Side-chain replacements in a minibinder against a TonB C-terminal domain-containing protein

The target, from a Verrucomicrobiota bacterium, has the sequence: MSGNITNRGISSVNALGTPLGRYEKILKDSIGSRWYSYVDQKRDLISIGTLQLRFDVDRSGRVKNLKITENTSNESFANICVQSVLESQLPPIPDDLANTLPTEGLEIEGMNFIIYPN

The starting 77-residue minibinder has the sequence: MKNLGRKLKAFMIFLTRKKKGDDGDVEYKLVDEYEEDEDSLPEFIKKLLSFKIKNEEDAKEYHKKVKEYVKEYIEKL

Backbone model:
Amino acid sequence: MSGNITNRGISSVNALGTPLGRYEKILKDSIGSRWYSYVDQKRDLISIGTLQLRFDVDRSGRVKNLKITENTSNESFANICVQSVLESQLPPIPDDLANTLPTEGLEIEGMNFIIYPN
Amino acid sequence: MKNLGRKLKAFMIFLTRKKKGDDGDVEYKLVDEYEEDEDSLPEFIKKLLSFKIKNEEDAKEYHKKVKEYVKEYIEKL
Repeated sequence: MSGNITNRGISSVNALGTPLGRYEKILKDSIGSRWYSYVDQKRDLISIGTLQLRFDVDRSGRVKNLKITENTSNESFANICVQSVLESQLPPIPDDLANTLPTEGLEIEGMNFIIYPN
Repeated sequence: MKNLGRKLKAFMIFLTRKKKGDDGDVEYKLVDEYEEDEDSLPEFIKKLLSFKIKNEEDAKEYHKKVKEYVKEYIEKL
């Protein structure tokens, strides 16, 4: 088993009982799988550090207001993280969740991408 | 001795913020990509995963600690 394949933890399974939890899983799986793939492909270009993004996901599943709020790594890492989010194909937010959200949709207050040595 | 051929590890964790209607109630959810074997994670990631975020003050502390823990981990290398 490679060390980059994530197994779902118990907390992720328990969260699937709510509309928010189910959509959060979609975000995690869509963005995460693309990001881990890019990291594997471009490992020689990435330096150690952390990058934080903030953004909103509107009702149609579109990413809006994307901003890098912290980056202690390099520009190549930033490009990879941003591309992983922008290239994710998120479905529309289901009505049962969307009806509980403000017009802006779901706020991702901080998505942290961390690269560290083994 | 330093890790001259070191493998880089990758971890993603994010915080969602959801307002409940117009009365200002807010729900925070911490979402992560972790393996079932938590013992393989470095201590600083275990600390991040243990955060309980109920309000804006907790969220601010979490964001501060992400930066601090990663910086401290790198400085020990």

The binder's first strand pairs through backbone hydrogen bonds with target residues E107 to N118. Side chains on one face meet the target helix bearing L27, K28, W35 and Y36, while the binder's two helices lie against target I114, Y116 and their neighbors. All structures are computed, and every verdict on binding is a prediction from the modeled interface, not a measurement.

The starting design serves as the current lead. Against it, Y34→E performs about equally in silico. This loop tyrosine only grazes target T6, I10 and S11, whereas glutamate forms a salt bridge with target K25 and rests against K28. The new charge pair brings no evident benefit, perhaps because water competes for both partners.

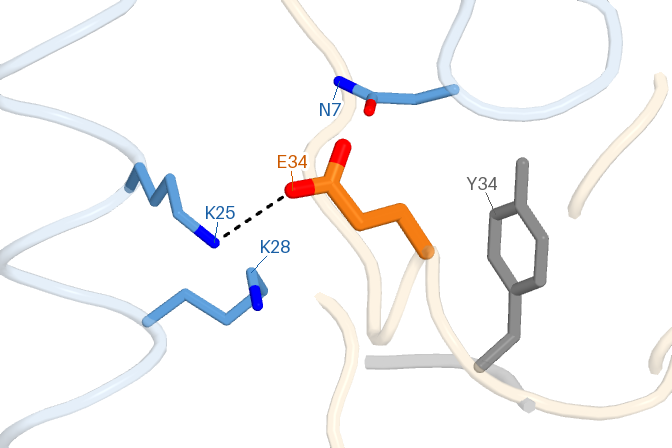
Y34→E near target N7, K25 and K28, with the old binder laid onto the new pose, the old side chain gray, the new one orange and target residues blue. These views use one predicted model apiece and draw its polar contacts as dashes; the text counts only contacts that most of the models share.

R6→S also makes little difference in silico. The loop arginine brushes target P117 and the serine brushes target R43, so neither offers much to the interface. The lead is unchanged.

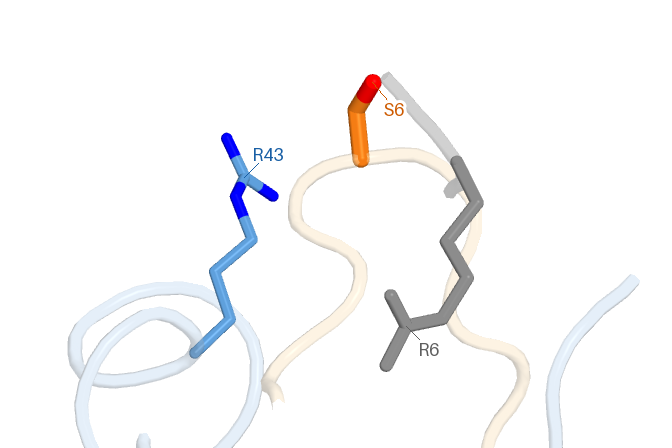
R6→S beside target R43, with the old binder laid onto the new pose.

The variant M12→F/K29→R outperforms the lead in silico. On the first strand, M12 lies among target K28, G32, W35, M111 and F113. Phenylalanine keeps these neighbors and adds I31, though a backbone hydrogen bond to target Y36 is lost. On the second strand, arginine preserves the lysine's salt bridge with target E24 and also reaches L20. A rigid aromatic ring plausibly fills the largely hydrophobic pocket better, but either replacement could be responsible. Both are carried forward.

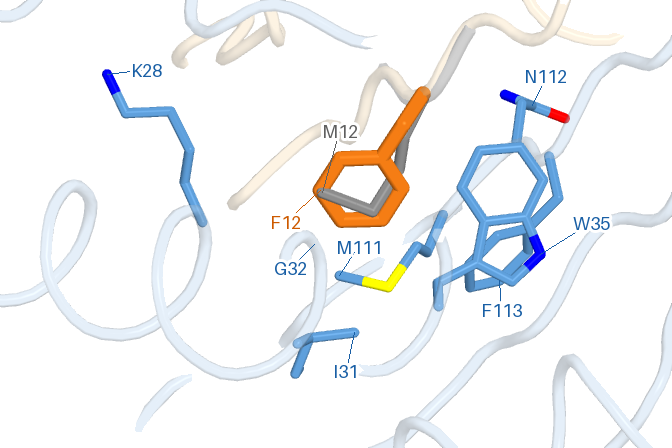
M12→F among target K28, I31, G32, W35, M111 and F113.

A10→I/V31→I underperforms in silico by a wide margin. On the first strand, A10 sits against target W35, and isoleucine extends to Y36, V39 and I115. On the second, the new I31 adds target I10 to the valine's contacts with E24 and K28. More contact need not mean a better fit: the extra bulk may crowd the interface, although the pair does not reveal at which position. Neither is kept.

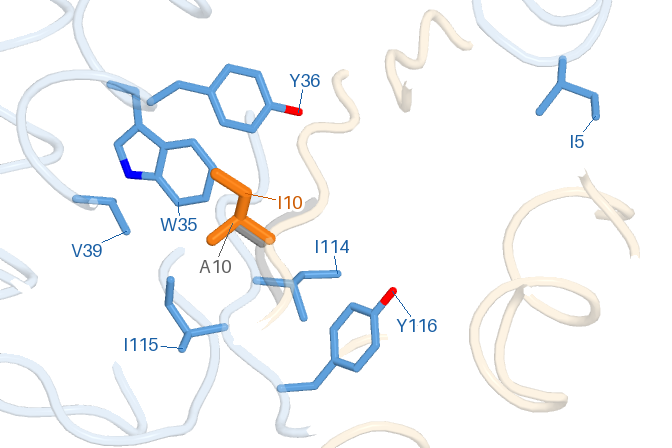
A10→I near target W35, Y36, V39 and I115.

With E35→K/I74→V, the design outperforms the current lead in silico. Loop residue E35 has no lasting target contact, and lysine only skims target Y36. In the second helix, shortening I74 to valine trades target I48 for P117. Elsewhere, binder Y28 and H63 gain contacts with target E109, suggesting a small repositioning that cannot be assigned to either replacement. This variant becomes the lead.

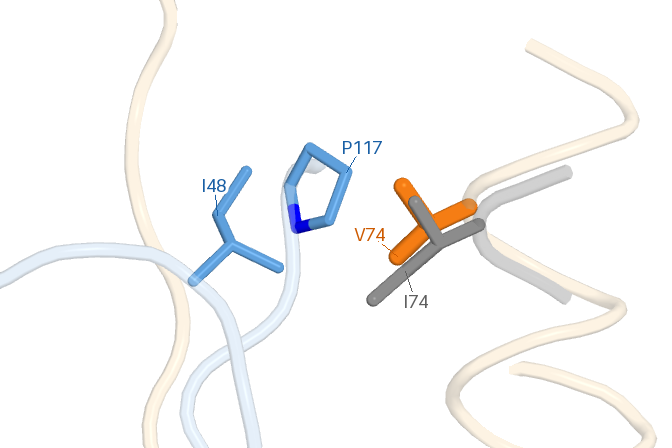
I74→V with target I48 and P117.

A10→M/R29→L underperforms heavily in silico. Methionine reaches beyond the alanine's partners, target W35 and Y36, to V39 and I115, as isoleucine did. Leucine still touches target L20 and E24 but cannot form the arginine's salt bridge. Crowding at position 10, the missing charge pair, or both could account for the drop, and the lead stands.

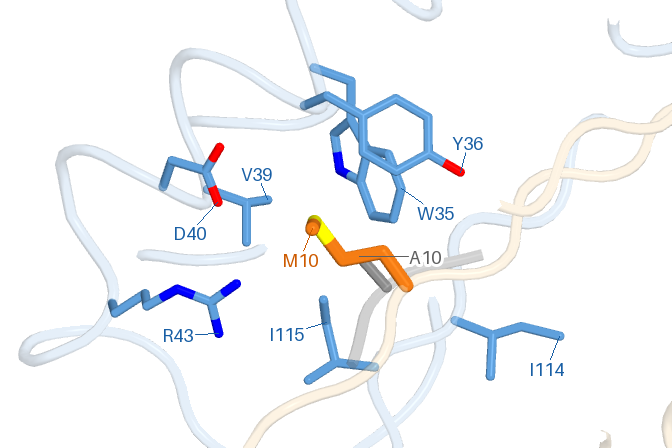
A10→M near target W35, Y36, V39 and I115.

I13→S, on its own, outperforms the lead in silico. Both residues pair with target N112 through the backbone of the first strand, so the local contact does not explain the gain. Farther off, binder T16 meets target L106, binder L30 makes a backbone hydrogen bond to target T6, and binder E33 forms a salt bridge with target K28, while a few other contacts lapse. The smaller side chain may let the chains settle differently. S13 joins the lead.

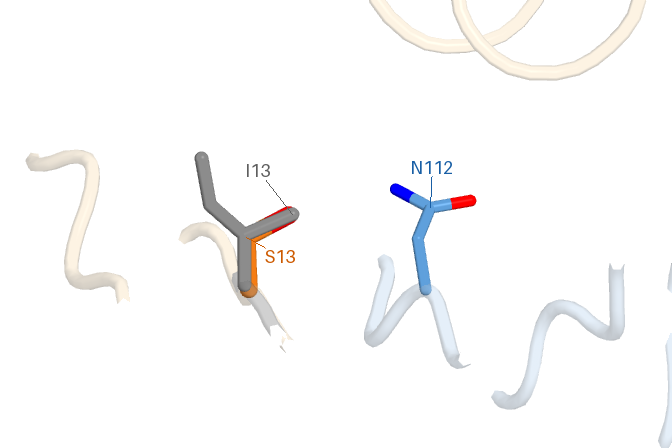
I13→S opposite target N112.

H63→N is roughly level with the current lead in silico. From the second helix, histidine touches target Q52 and G110 and hydrogen-bonds to E109 and N112. Asparagine retains the Q52 contact and the N112 bond, which suggests that a smaller polar group suffices. The lead keeps its histidine.

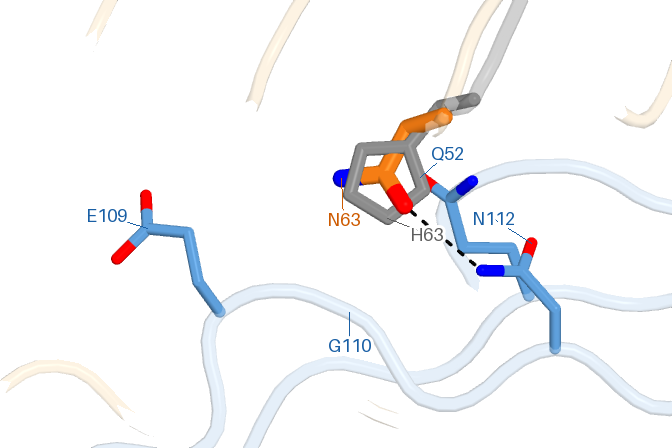
H63→N near target Q52, E109, G110 and N112.

The pair P42→F/F44→Y greatly underperforms in silico and is discarded. P42, in a loop, and F44, in the first helix, both lie against target Y116, and neither new residue holds a stable target contact. Removing proline may loosen the loop, or the added bulk and hydroxyl may displace this segment. Either would strip nonpolar cover from the target's tyrosine ring.

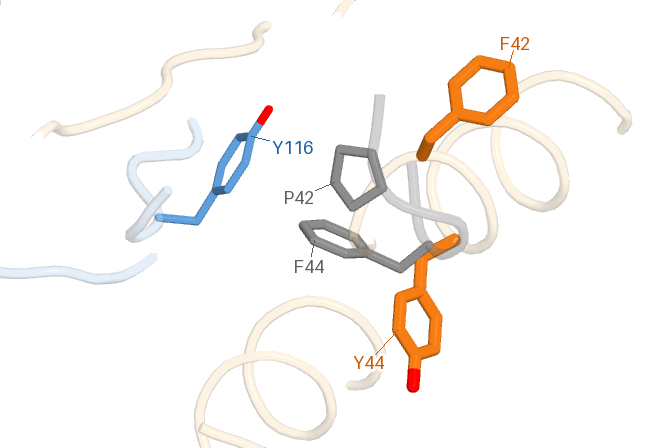
P42→F/F44→Y beside target Y116.

A10→P/L49→I matches the lead in silico without displacing it. Proline keeps the alanine's contacts with target W35 and Y36 but loses the backbone hydrogen bond to Y36. In the first helix, L49 has a backbone hydrogen bond to target R8, whereas isoleucine only grazes N7. Unlike isoleucine and methionine at position 10, proline stops short of target V39 and I115, consistent with a site that prefers compact residues.

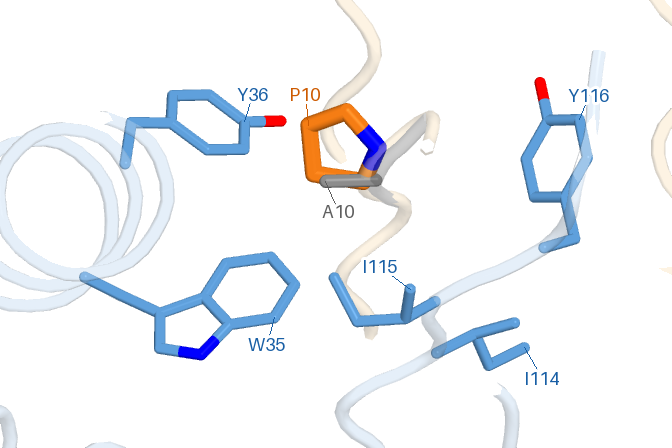
A10→P near target W35, Y36 and I115.

Little changes in silico with N3→F. Near the binder's N terminus, asparagine rests on target I48, and phenylalanine adds P117. The ring suits these nonpolar partners, but a loop at the chain's end may be too mobile to profit. The lead retains N3.

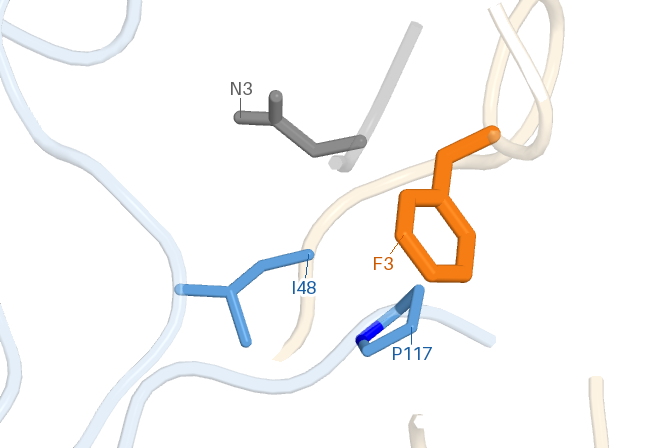
N3→F near target I48 and P117, with the old binder laid onto the new pose.

A59→V underperforms in silico and is dropped. This second-helix alanine just reaches target E109, while valine makes no persistent target contact. Binder L15 also loses E109, but the same loss is harmless with H63→N, so the contacts explain little. A β-branched residue, less suited to helices than alanine, may disturb the binder's own packing.

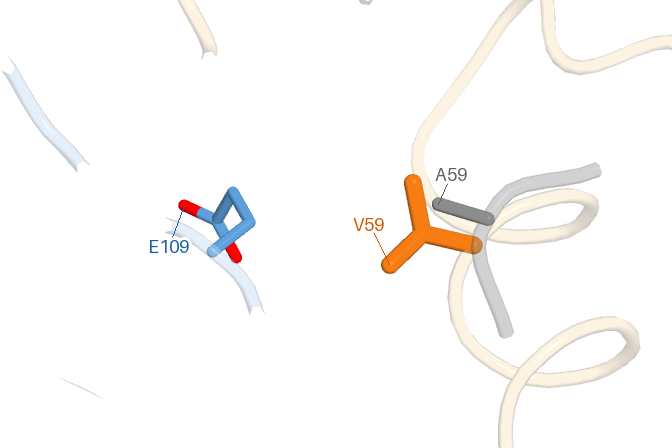
A59→V near target E109.

A10→P/V70→L performs on a par with the current lead in silico. Proline again stays against target W35 and Y36. In the second helix, V70 touches target T50 and I114, whereas leucine gives up T50 and spreads over I48, G49, I114 and Y116. This patch appears to accept either aliphatic residue, and the lead stays as it is.

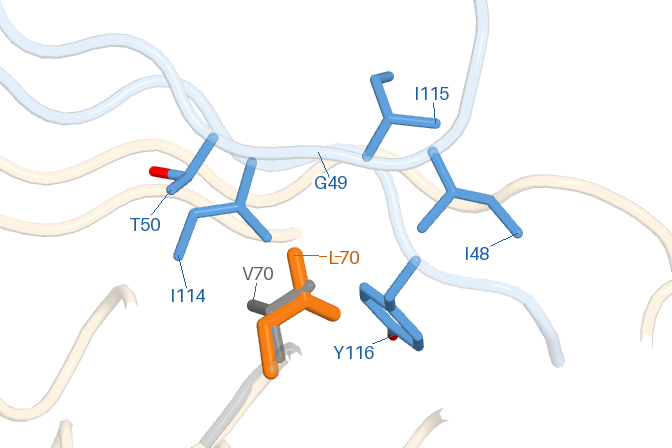
V70→L among target I48, G49, T50, I114 and Y116.

P42→D underperforms the lead in silico, so proline remains. Aspartate still lies against target Y116 and even hydrogen-bonds to it, but binder F11 loses its packing against target I114. The new bond may not repay the cost of placing a charge against an aromatic ring, or of losing proline's restraint on the loop.

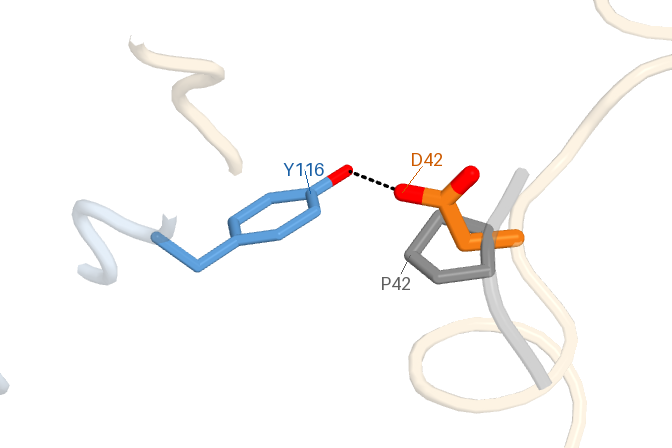
P42→D beside target Y116.

K2→R/K9→R is essentially neutral in silico and is not adopted. Neither residue at loop position 2 engages the target steadily. On the first strand, R9 preserves the lysine's backbone pairing with target Y116 and its contacts with Y116 and N118, adding a hydrogen bond to N118. Either long, basic side chain seems adequate here.

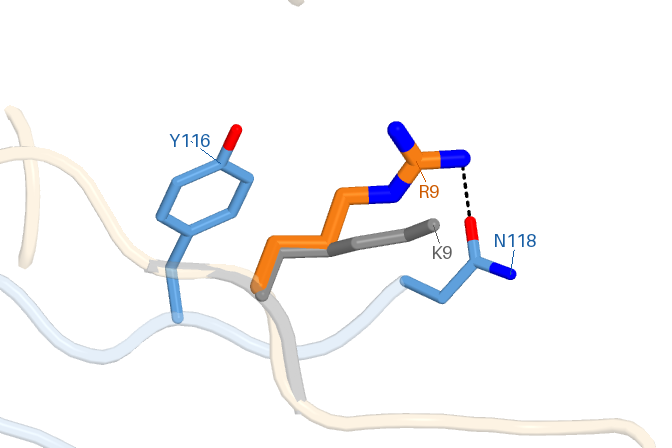
K9→R alongside target Y116 and N118.

K52→E likewise ties with the lead in silico, and K52 stays. The loop lysine lies only just within reach of target R8. Glutamate could in principle pair with that arginine, but it forms no lasting contact, which may be why reversing the charge achieves nothing.

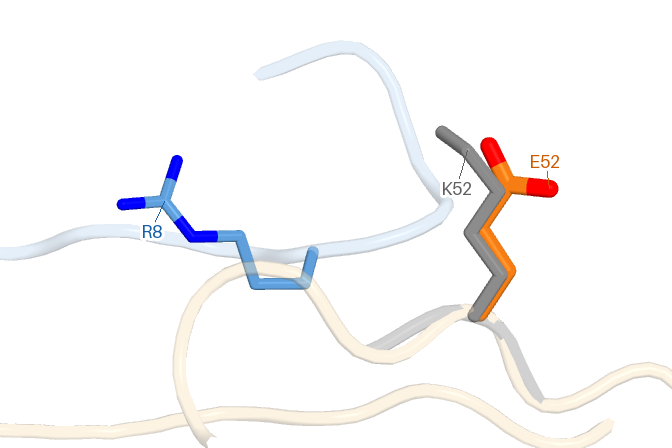
K52→E near target R8.

F14→H underperforms sharply in silico and is rejected. On the first strand, F14 nestles among target L27, I108, M111 and the aliphatic stem of K28. Histidine loses I108 and brings polar nitrogens into this nonpolar pocket. Since it is the only replacement, the size and hydrophobicity of the phenyl ring are the likely reasons for the difference.

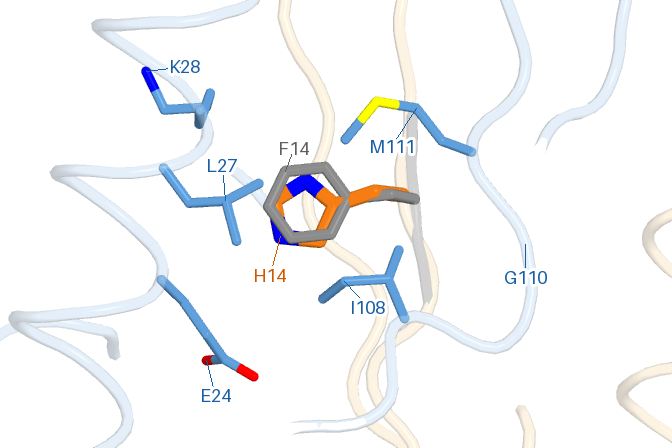
F14→H among target L27, K28, I108 and M111.

The best design carries M12→F/I13→S/K29→R/E35→K/I74→V. It far outperforms the starting design in silico, and its interface is predicted with confidence.

Its sequence is: MKNLGRKLKAFFSFLTRKKKGDDGDVEYRLVDEYKEDEDSLPEFIKKLLSFKIKNEEDAKEYHKKVKEYVKEYVEKL

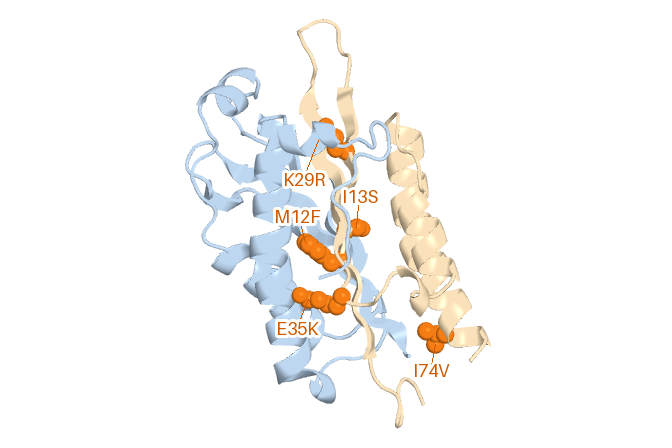
The final complex, with the target pale blue, the binder pale orange and the side chains that differ from the start as orange spheres.

The predictions favor a binder strand paired along target E107 to N118, with large hydrophobic side chains facing the target helix. Phenylalanine at binder position 14 has the clearest support, while the case for F12, against target I31 and W35, comes from a paired replacement. Between them, serine is preferred to isoleucine at position 13. Compact alanine or proline fits position 10, and a basic residue at 29 complements target E24, though neither preference is tested alone. On the other face, the models favor binder P42 and F44 against target Y116, valine or leucine at 70 over target I114, a polar residue at 63 near target N112, and alanine at 59.

The predictions disfavor polarity at binder position 14, aspartate at 42, valine at 59, and variants that add bulk at 10 or uncover target Y116. Extra charge pairs and contacts on peripheral loops bring little predicted gain.